# Reading a nanobody interface on an AraC/XylS-type domain

The surface this nanobody covers is mostly helical, with charged and polar side chains lying among hydrophobic ones. It belongs to a Streptomyces HTH AraC/XylS-type domain-containing protein, of which the sequence below may be just one domain. All structures and binding effects here are computed, not measured, and experiments might disagree.

Target: MARPGGQSQFSARLTAKRADDSAVRRVMDAVTGDPAADHDLGSLARSAGLSTRHLGRLFRSRLGMTPGQYVEAVRTEAAQVLLEGSGHSIEEVARLAGFGSSETLRRVFQHRLGIAPTTYRARFRSTVTAPSPS

Starting nanobody: QVKLEESGGGLVQAGGSLRLSCAASGRTFGIFAMGWFRQTPGKERELVAAISVILGAKHYADSVKGRFTISRDNAKSTVYLQMNSLKPEDTAVYYCAARELGSNYNYWGPGTQVTVSS

Here is the predicted structure of the unmutated complex.
């Protein structure tokens, strides 16, 4: 038989899960809202109201990656968008996406995508008459 | 893993309109960009339109700008391609594609045929 106390305990567990999910979402939103900002682990943890250890555990369990890996992935996404839709130099893309240097951008692109940023741009900035990307 | 399924293709006369849909299912929380590609026989797939879900950016091939519009459903991992003022040259198999954050397009639908008759 369901009791009021049982309902309260269920509600408390749901509220705790919602609080953890909200904390992760706040960090995700802070990073996507400004990928180039300084997103060190301490700053992200403070914005979530969590210890760095707790933030790391939540990111691992919810996203399967560390907060630092998430920041790099969002910065990579921002660079992909800039390469697809603008004529910014590789150096400007690196700065705008938050990589700091074109060398870092190239290294991350090689690691994550297996190609250089210039090759990525060539594949995804085509017209109806352009050759297929390689 | 993510599964993509296109719908809305078919036969239409030149000047007509079609709306393609792509529904993503499975572990979709990791999908941060989706797009539409098309392929005619003897040619490689070409990008038609793409949207970065997380950043909100859209991109279109020059050949379709002003005629095609990519959009997404607020509540679902679903994107649409509204195709207006269709031309015979738009005849192709249209593929929905998706990628994870900061990754290559690794998820592809089976494709839907669009045929524009003169």
């Amino acid at each position: 038989m369901a009791r009021p106390g049982g309902q309260s305990q269920f509600s408390a567990r749901l509220t705790a899960k919602r609080a953890d999910d909200s904390a992760v979402r706040r960090v995700m939103d802070a990073v996507t809202g400004d990928p180039a900002a300084d997103h060190d682990l301490g700053s992200l943890a403070r914005s979530a109201g969590l210890s760095t250890r707790h933030l790391g555990r939540l990111f691992r369990s919810r996203l399967g990656m560390t907060p630092g890996q998430y920041v790099e992935a969002v910065r990579t996404e921002a660079a992909q968008v800039l390469l697809e839709g603008s004529g910014h130099s590789i150096e400007e893309v690196a700065r705008l996406a938050g990589f700091g240097s074109s060398e870092t951008l190239r290294r991350v692109f090689q690691h994550r995508l297996g190609i250089a940023p210039t090759t990525y741009r060539a594949r995804f900035r085509s017209t109806v008459t352009a050759p297929s990307p390689s | 893993q993510v599964k993509l399924e296109e719908s809305g293709g078919g036969l239409v006369q030149a000047g007509g309109s079609l709306r393609l849909s792509c529904a993503a299912s499975g572990r979709t929380f990791g999908i941060f960009a989706m797009g539409w590609f098309r392929q005619t026989p003897g040619k490689e797939r070409e990008l038609v339109a793409a949207i970065s879900v997380i950043l909100g950016a859209k991109h279109y091939a020059d050949s379709v700008k002003g005629r095609f519009t990519i959009s997404r459903d607020n509540a679902k991992s679903t994107v649409y391609l509204q195709m207006n003022s269709l031309k015979p040259e738009d005849t192709a198999v249209y593929y929905c594609a998706a990628r994870e954050l900061g990754s290559n397009y690794n998820y592809w639908g089976p494709g839907t045929q669009v045929t524009v008759s003169s």

Numbering is sequential along each chain and follows no antibody scheme. At the start, the binder's CDR1 touches target L63, CDR2 lies over target T32 and the stretch from E77 to E84, and CDR3 reaches from target Y70 to F124. Each variant is made from the best design so far and compared with it.

## 1. L55->Y / Y105->L

This pair brings a large predicted loss. Beforehand, L55 in CDR2 rests against target A78, and Y105 in CDR3 against target F124. The variant has no reliable pose, so crowding at the first site and loss of an aromatic partner at the second are only possibilities.

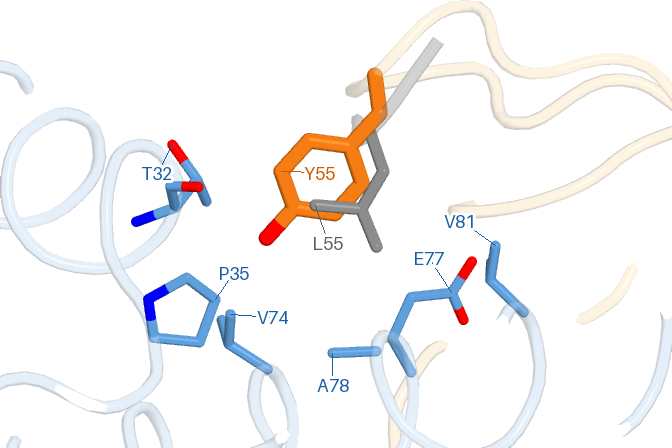
L55->Y on the earlier pose near target T32, A78 and V81, with the old side chain gray, the new one orange and target residues blue. Throughout, dashed lines are the polar contacts of just the one model drawn; the text counts only contacts that most of the models share.

## 2. F32->Y / S52->N

The variant ranks lower. Binder F32 in CDR1 only grazes target E77, while S52 in CDR2 hydrogen-bonds to it. Tyrosine and asparagine can both donate hydrogen bonds, but no dependable pose shows them doing so, and their effects cannot be separated.

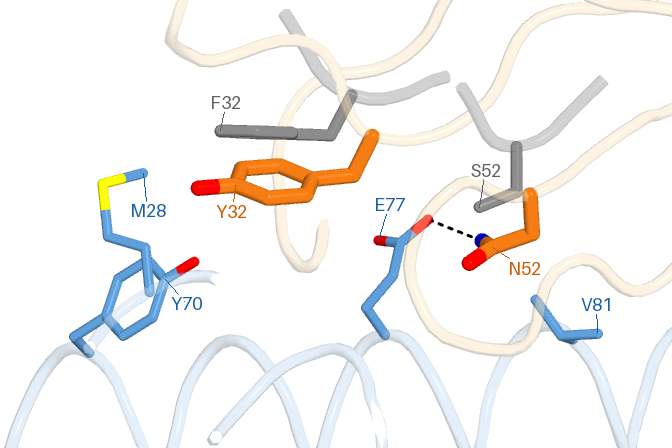
F32->Y / S52->N with target M28, Y70, E77 and V81.

## 3. S52->H

Histidine alone is computed to be unfavorable. It replaces the small hydroxyl that bonds to target E77 with a ring. The new pose is uncertain, but the site may lack room for a larger donor.

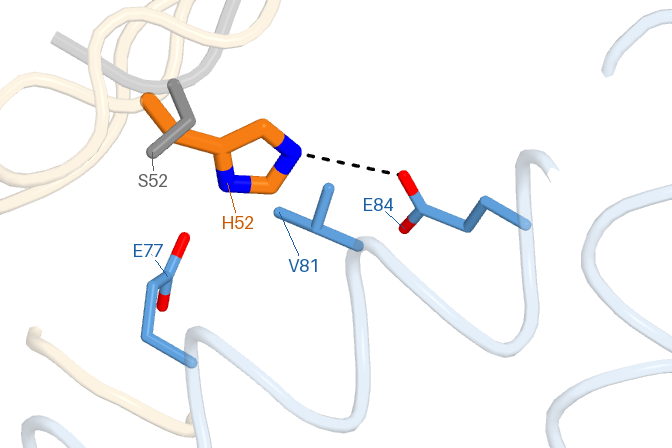
S52->H with target E77, V81 and E84.

## 4. S52->L

Leucine ranks far lower, again without a trustworthy pose. It adds bulk and cannot hydrogen-bond through its side chain, so it would plausibly leave the carboxylate of target E77 beside a nonpolar group.

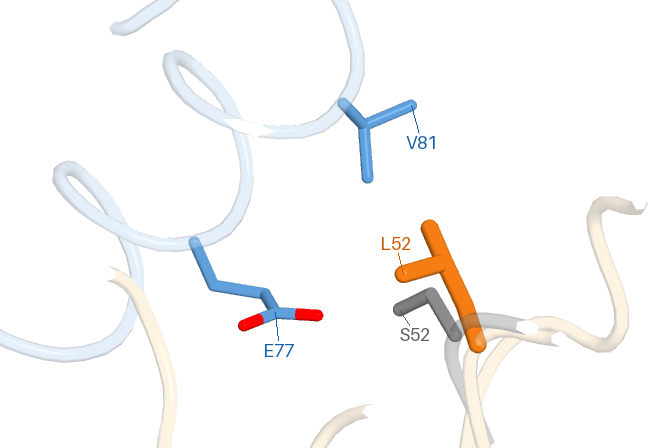
S52->L on the earlier pose, beside target E77 and V81.

## 5. R99->Y

The predicted loss is large. R99 in CDR3 forms salt bridges with target E77 and E84 and lies against Q80. Tyrosine's placement is unresolved, but a neutral ring cannot balance two acids, which probably explains the result.

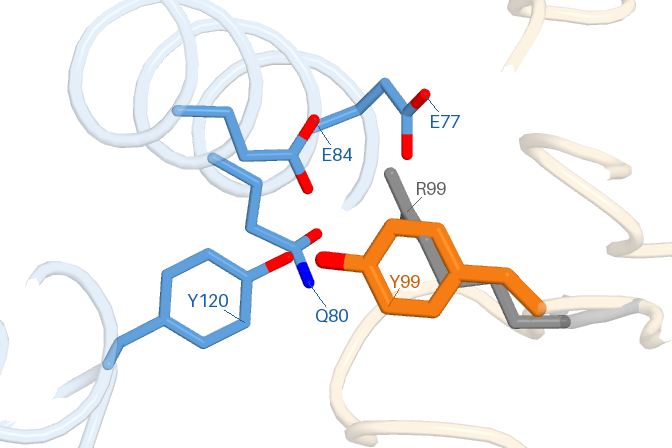
R99->Y on the earlier pose, among target E77, Q80, E84 and Y120.

## 6. R99->G / G102->N / S103->E

These CDR3 substitutions are computed to be unfavorable, and no clear pose emerges. Originally, R99 supplies the salt bridges, while the backbones of G102 and S103 bond to target R112 and Q80, respectively. Removing a positive charge and adding a negative one seems ill suited to the nearby glutamates, though no single cause is isolated.

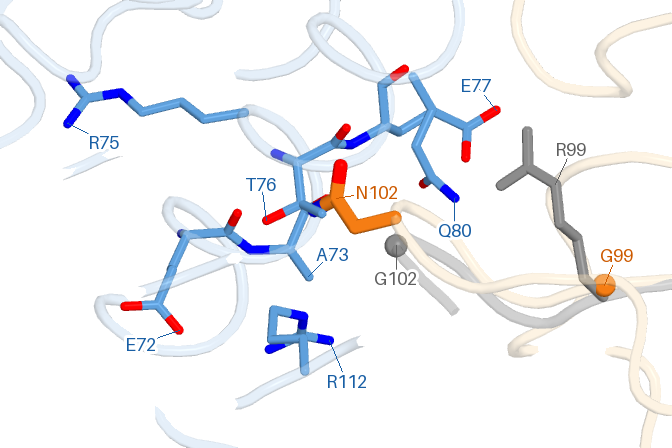
R99->G / G102->N on the earlier pose, near target T76, E77, Q80 and R112.

## 7. F32->K / L55->V / N104->Y

This combination ranks far lower and cannot be placed with confidence. It puts a charge where binder F32 brushes target E77, shortens the side chain against target A78, and replaces the N104 amide that bonds to the backbone of target L113. Any of these could contribute.

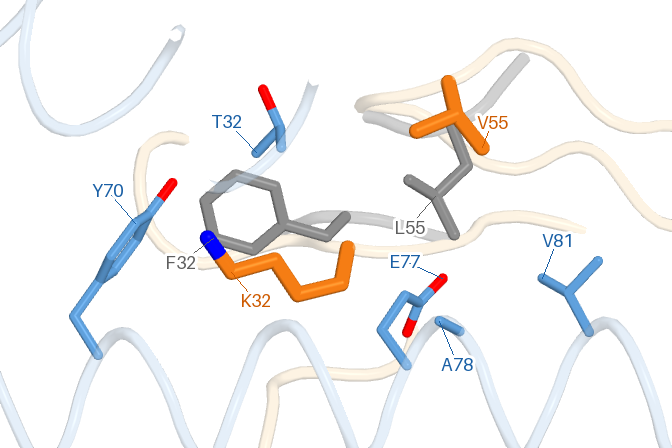
F32->K / L55->V on the earlier pose, near target Y70, E77 and A78.

## 8. S52->E / L101->I / Y105->D

A large loss is predicted, with no settled pose. Glutamate would bring like charge toward target E77, and aspartate gives up the ring that meets target F124. Isoleucine also reshapes the side chain lying against target Y70, A73, V74 and E77. The starting design remains the best design so far.

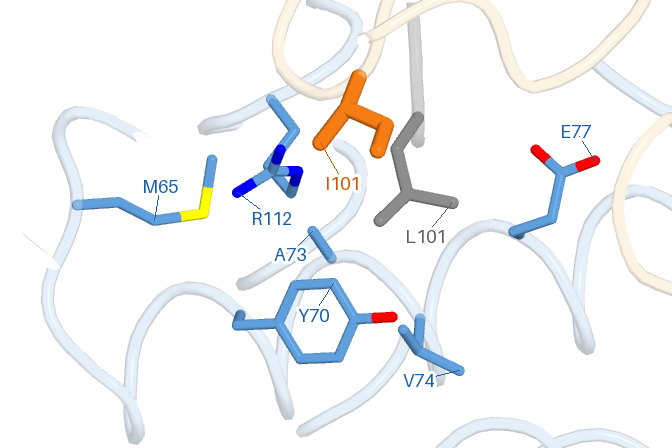
L101->I on the earlier pose, among target Y70, A73, V74 and E77.

## 9. T28->Y

The variant ranks higher. Binder T28 in CDR1 has no lasting target contact, whereas tyrosine reaches target R62 and L63 and hydrogen-bonds to the R62 backbone.

The pose also shifts. Binder L47 and H59 meet target V128 and F124, respectively, and the G102 backbone bonds to target E77. Binder F29, L55 and L101 lose their respective contacts with target L63, A78 and Y70. The benefit may therefore come partly from repositioning. Y28 is carried forward.

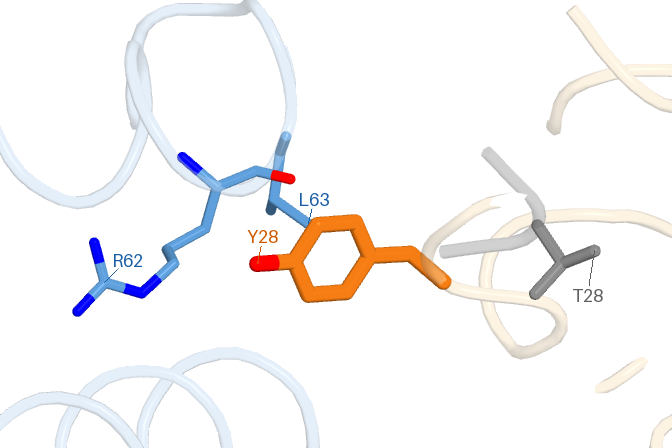
T28->Y beside target R62 and L63, with the old binder laid onto the new pose.

## 10. G30->L / S103->L

Together these give a predicted loss. Leucine at binder position 30 finds target M28, where glycine had no stable contact. At 103, however, the backbone bond to target Q80 disappears and leucine scarcely reaches target L113. The pose moves, separating binder L47 from target V128 and I54 from target T32. These losses may outweigh the new packing.

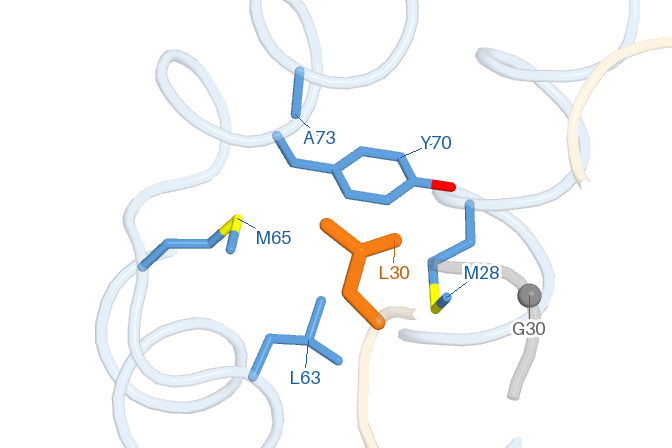
G30->L near target M28, L63 and Y70, with the old binder laid onto the new pose.

## 11. A33->S / I54->V / L55->I

This set is computed to be favorable. At binder position 33, a glancing touch on target E77 becomes a hydrogen bond, as suits a hydroxyl beside a carboxylate. V54 keeps contact with target E77 and A78 and trades T32 for P35. Where L55 only skimmed target G33, I55 lies against T32 and G33 and forms a backbone-to-backbone bond with T32.

Binder R99 gains a bond to target Y120 and exchanges its Q80 hydrogen bond for packing. L101 regains target Y70, while H59 leaves target F124. All three substitutions are kept, with the credit undivided.

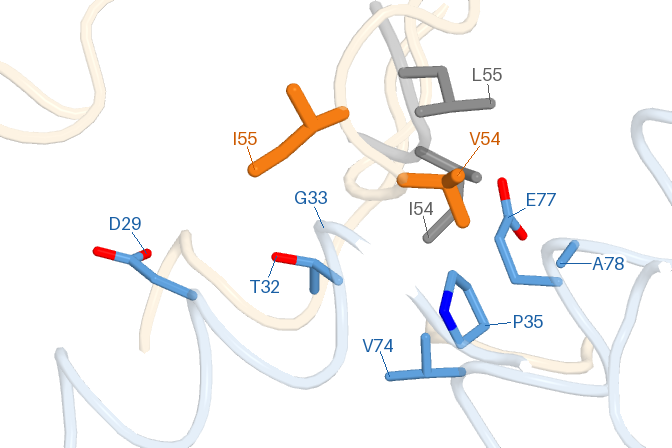
I54->V / L55->I with target T32, G33, P35, E77 and A78.

## 12. S52->T / I55->V

Conservative as it looks, the pair ranks far lower. Threonine retains a hydroxyl yet loses the bond to target E77, perhaps because its methyl group hinders the approach. V55 keeps the backbone bond to target T32 and contact with G33, but no longer packs against T32. Binder R99 also loses its packing on target Q80.

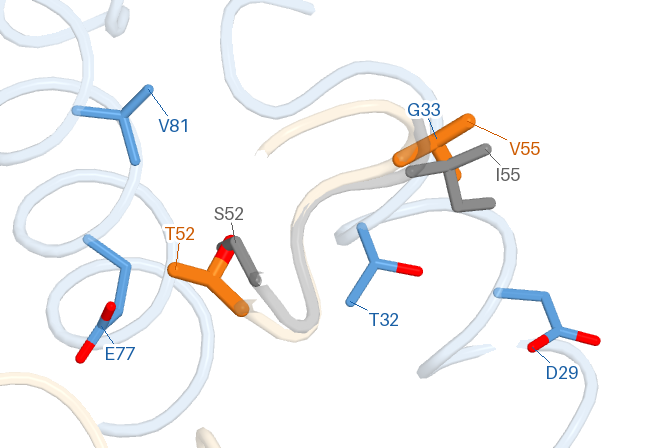
S52->T / I55->V with target T32, G33, E77 and V81.

## 13. Y28->D / G30->L

The result is a predicted gain. Binder Y28, by now against target M28 and L63, becomes an aspartate that retains only L63. L30 covers target R25 and M28, the latter of which glycine merely grazed, while I55 loses target G33.

Leucine suits methionine and the aliphatic part of arginine, so it may drive the gain, though it is not tested alone. Its appearance in variant 10 came with a different partner and background. The contacts show no clear advantage for aspartate. Both substitutions enter the best design so far.

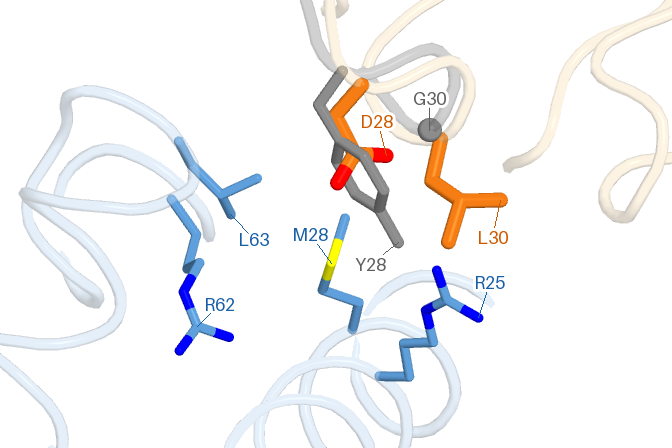
Y28->D / G30->L with target R25, M28, R62 and L63.

## 14. D28->T / L30->S / S52->I

The computed effect is strongly unfavorable. T28 and S30 hold none of the earlier contacts with target L63, R25 and M28. I52 swaps the bond to target E77 for packing on V81. As the pose shifts, binder V54 leaves target A78, and I55 loses both target P35 and its backbone bond to T32. The damage spans two loops.

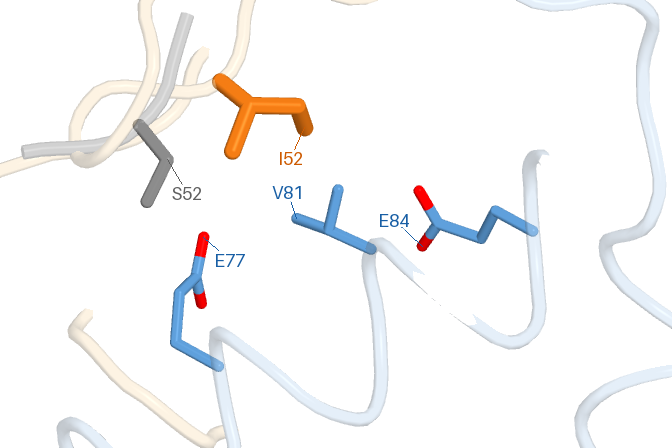
S52->I with target E77, V81 and E84.

## 15. I31->L / L101->G / S103->D

This variant ranks far lower, and its pose is undetermined. Beforehand, binder I31 meets target L63, L101 covers target Y70, A73 and E77, and the S103 backbone bonds to target Q80. Stripping the side chain from 101 is a plausible cause, but the other changes may matter too.

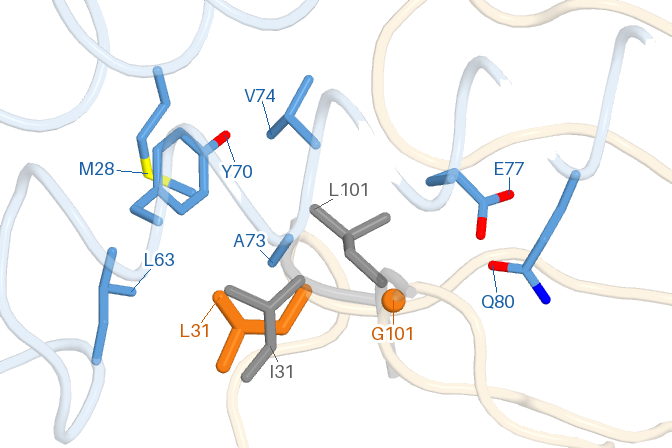
I31->L / L101->G on the earlier pose, near target L63, Y70, A73 and E77.

## 16. I55->V / G102->T / S103->R

A large predicted loss follows. V55 preserves the backbone bond to target T32 and packs on T32 and G33 instead of P35. T102 touches target A73 and T76 but gives up the backbone bond to E77, and R103 loses the bond to target Q80 without finding another partner.

Binder V53 gains target T32, but L47 loses target F124, and R99 loses its Q80 packing and Y120 bond. The new contacts apparently do not make up for a disturbed CDR3.

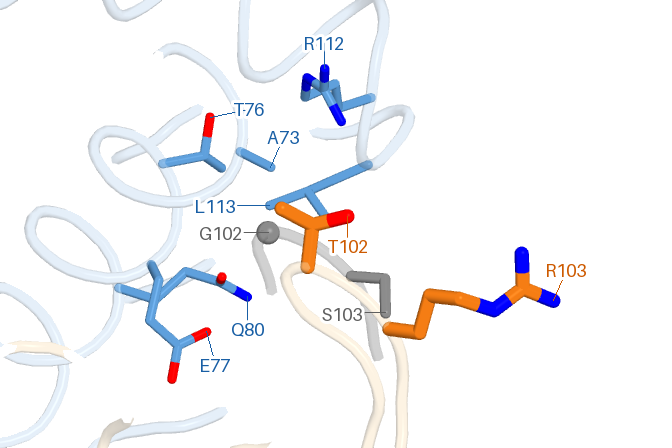
G102->T / S103->R with target A73, T76, E77 and Q80.

## 17. G102->H

On its own, this substitution is computed to be highly unfavorable. Histidine rests on target R112, and the backbone bond to target E77 is gone. In the shifted pose, binder L47 moves from target F124 to E84 and H59 gains target V81 and G85, while L30 loses target M28 and V54 loses target E77. Glycine probably allows a close backbone approach that side chains obstruct, consistent with variants 6 and 16.

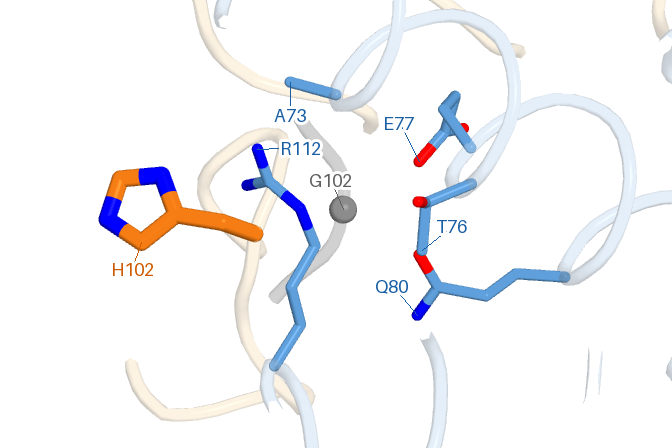
G102->H with target A73, T76, E77 and R112.

## What this target wants

The best design overall is variant 13, which ranks far higher than the start and has a confidently modelled interface. It carries T28->D / G30->L / A33->S / I54->V / L55->I.

Final nanobody: QVKLEESGGGLVQAGGSLRLSCAASGRDFLIFSMGWFRQTPGKERELVAAISVVIGAKHYADSVKGRFTISRDNAKSTVYLQMNSLKPEDTAVYYCAARELGSNYNYWGPGTQVTVSS

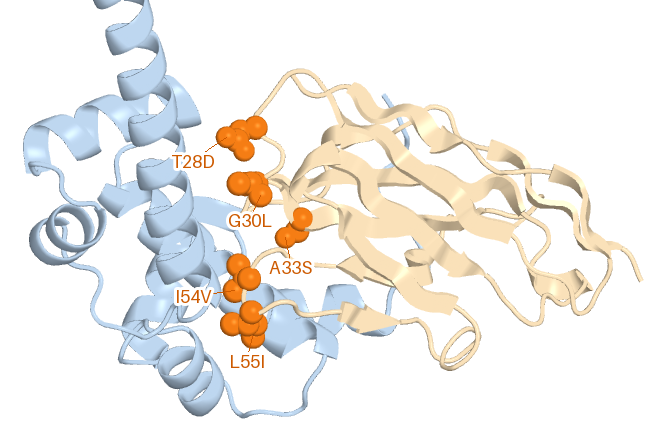
The final complex, with the target pale blue, the binder pale orange and side chains that differ from the start as orange spheres.

The predictions favor a polar center built around target E77. Binder S33 and S52 offer it small hydroxyls, G102 offers its backbone, and R99 bridges it and target E84. The S103 backbone bonds to neighboring target Q80.

Around this center, the favored side chains are mostly aliphatic: binder L30 on target R25 and M28, I31 on L63, V54 on A78, I55 on P35, and L101 on Y70 and A73. Binder D28 also touches target L63, though that position accepts quite different side chains. Framework residues F37, R45, L47 and W108 cover the target's C-terminal region from F124 to P133.

The predictions most clearly disfavor enlarging binder S52, replacing R99 or adding a side chain at 102. Changes at 101, 103 and 105, and valine at 55, appear only in lower-ranking combinations, so the case against them is less direct.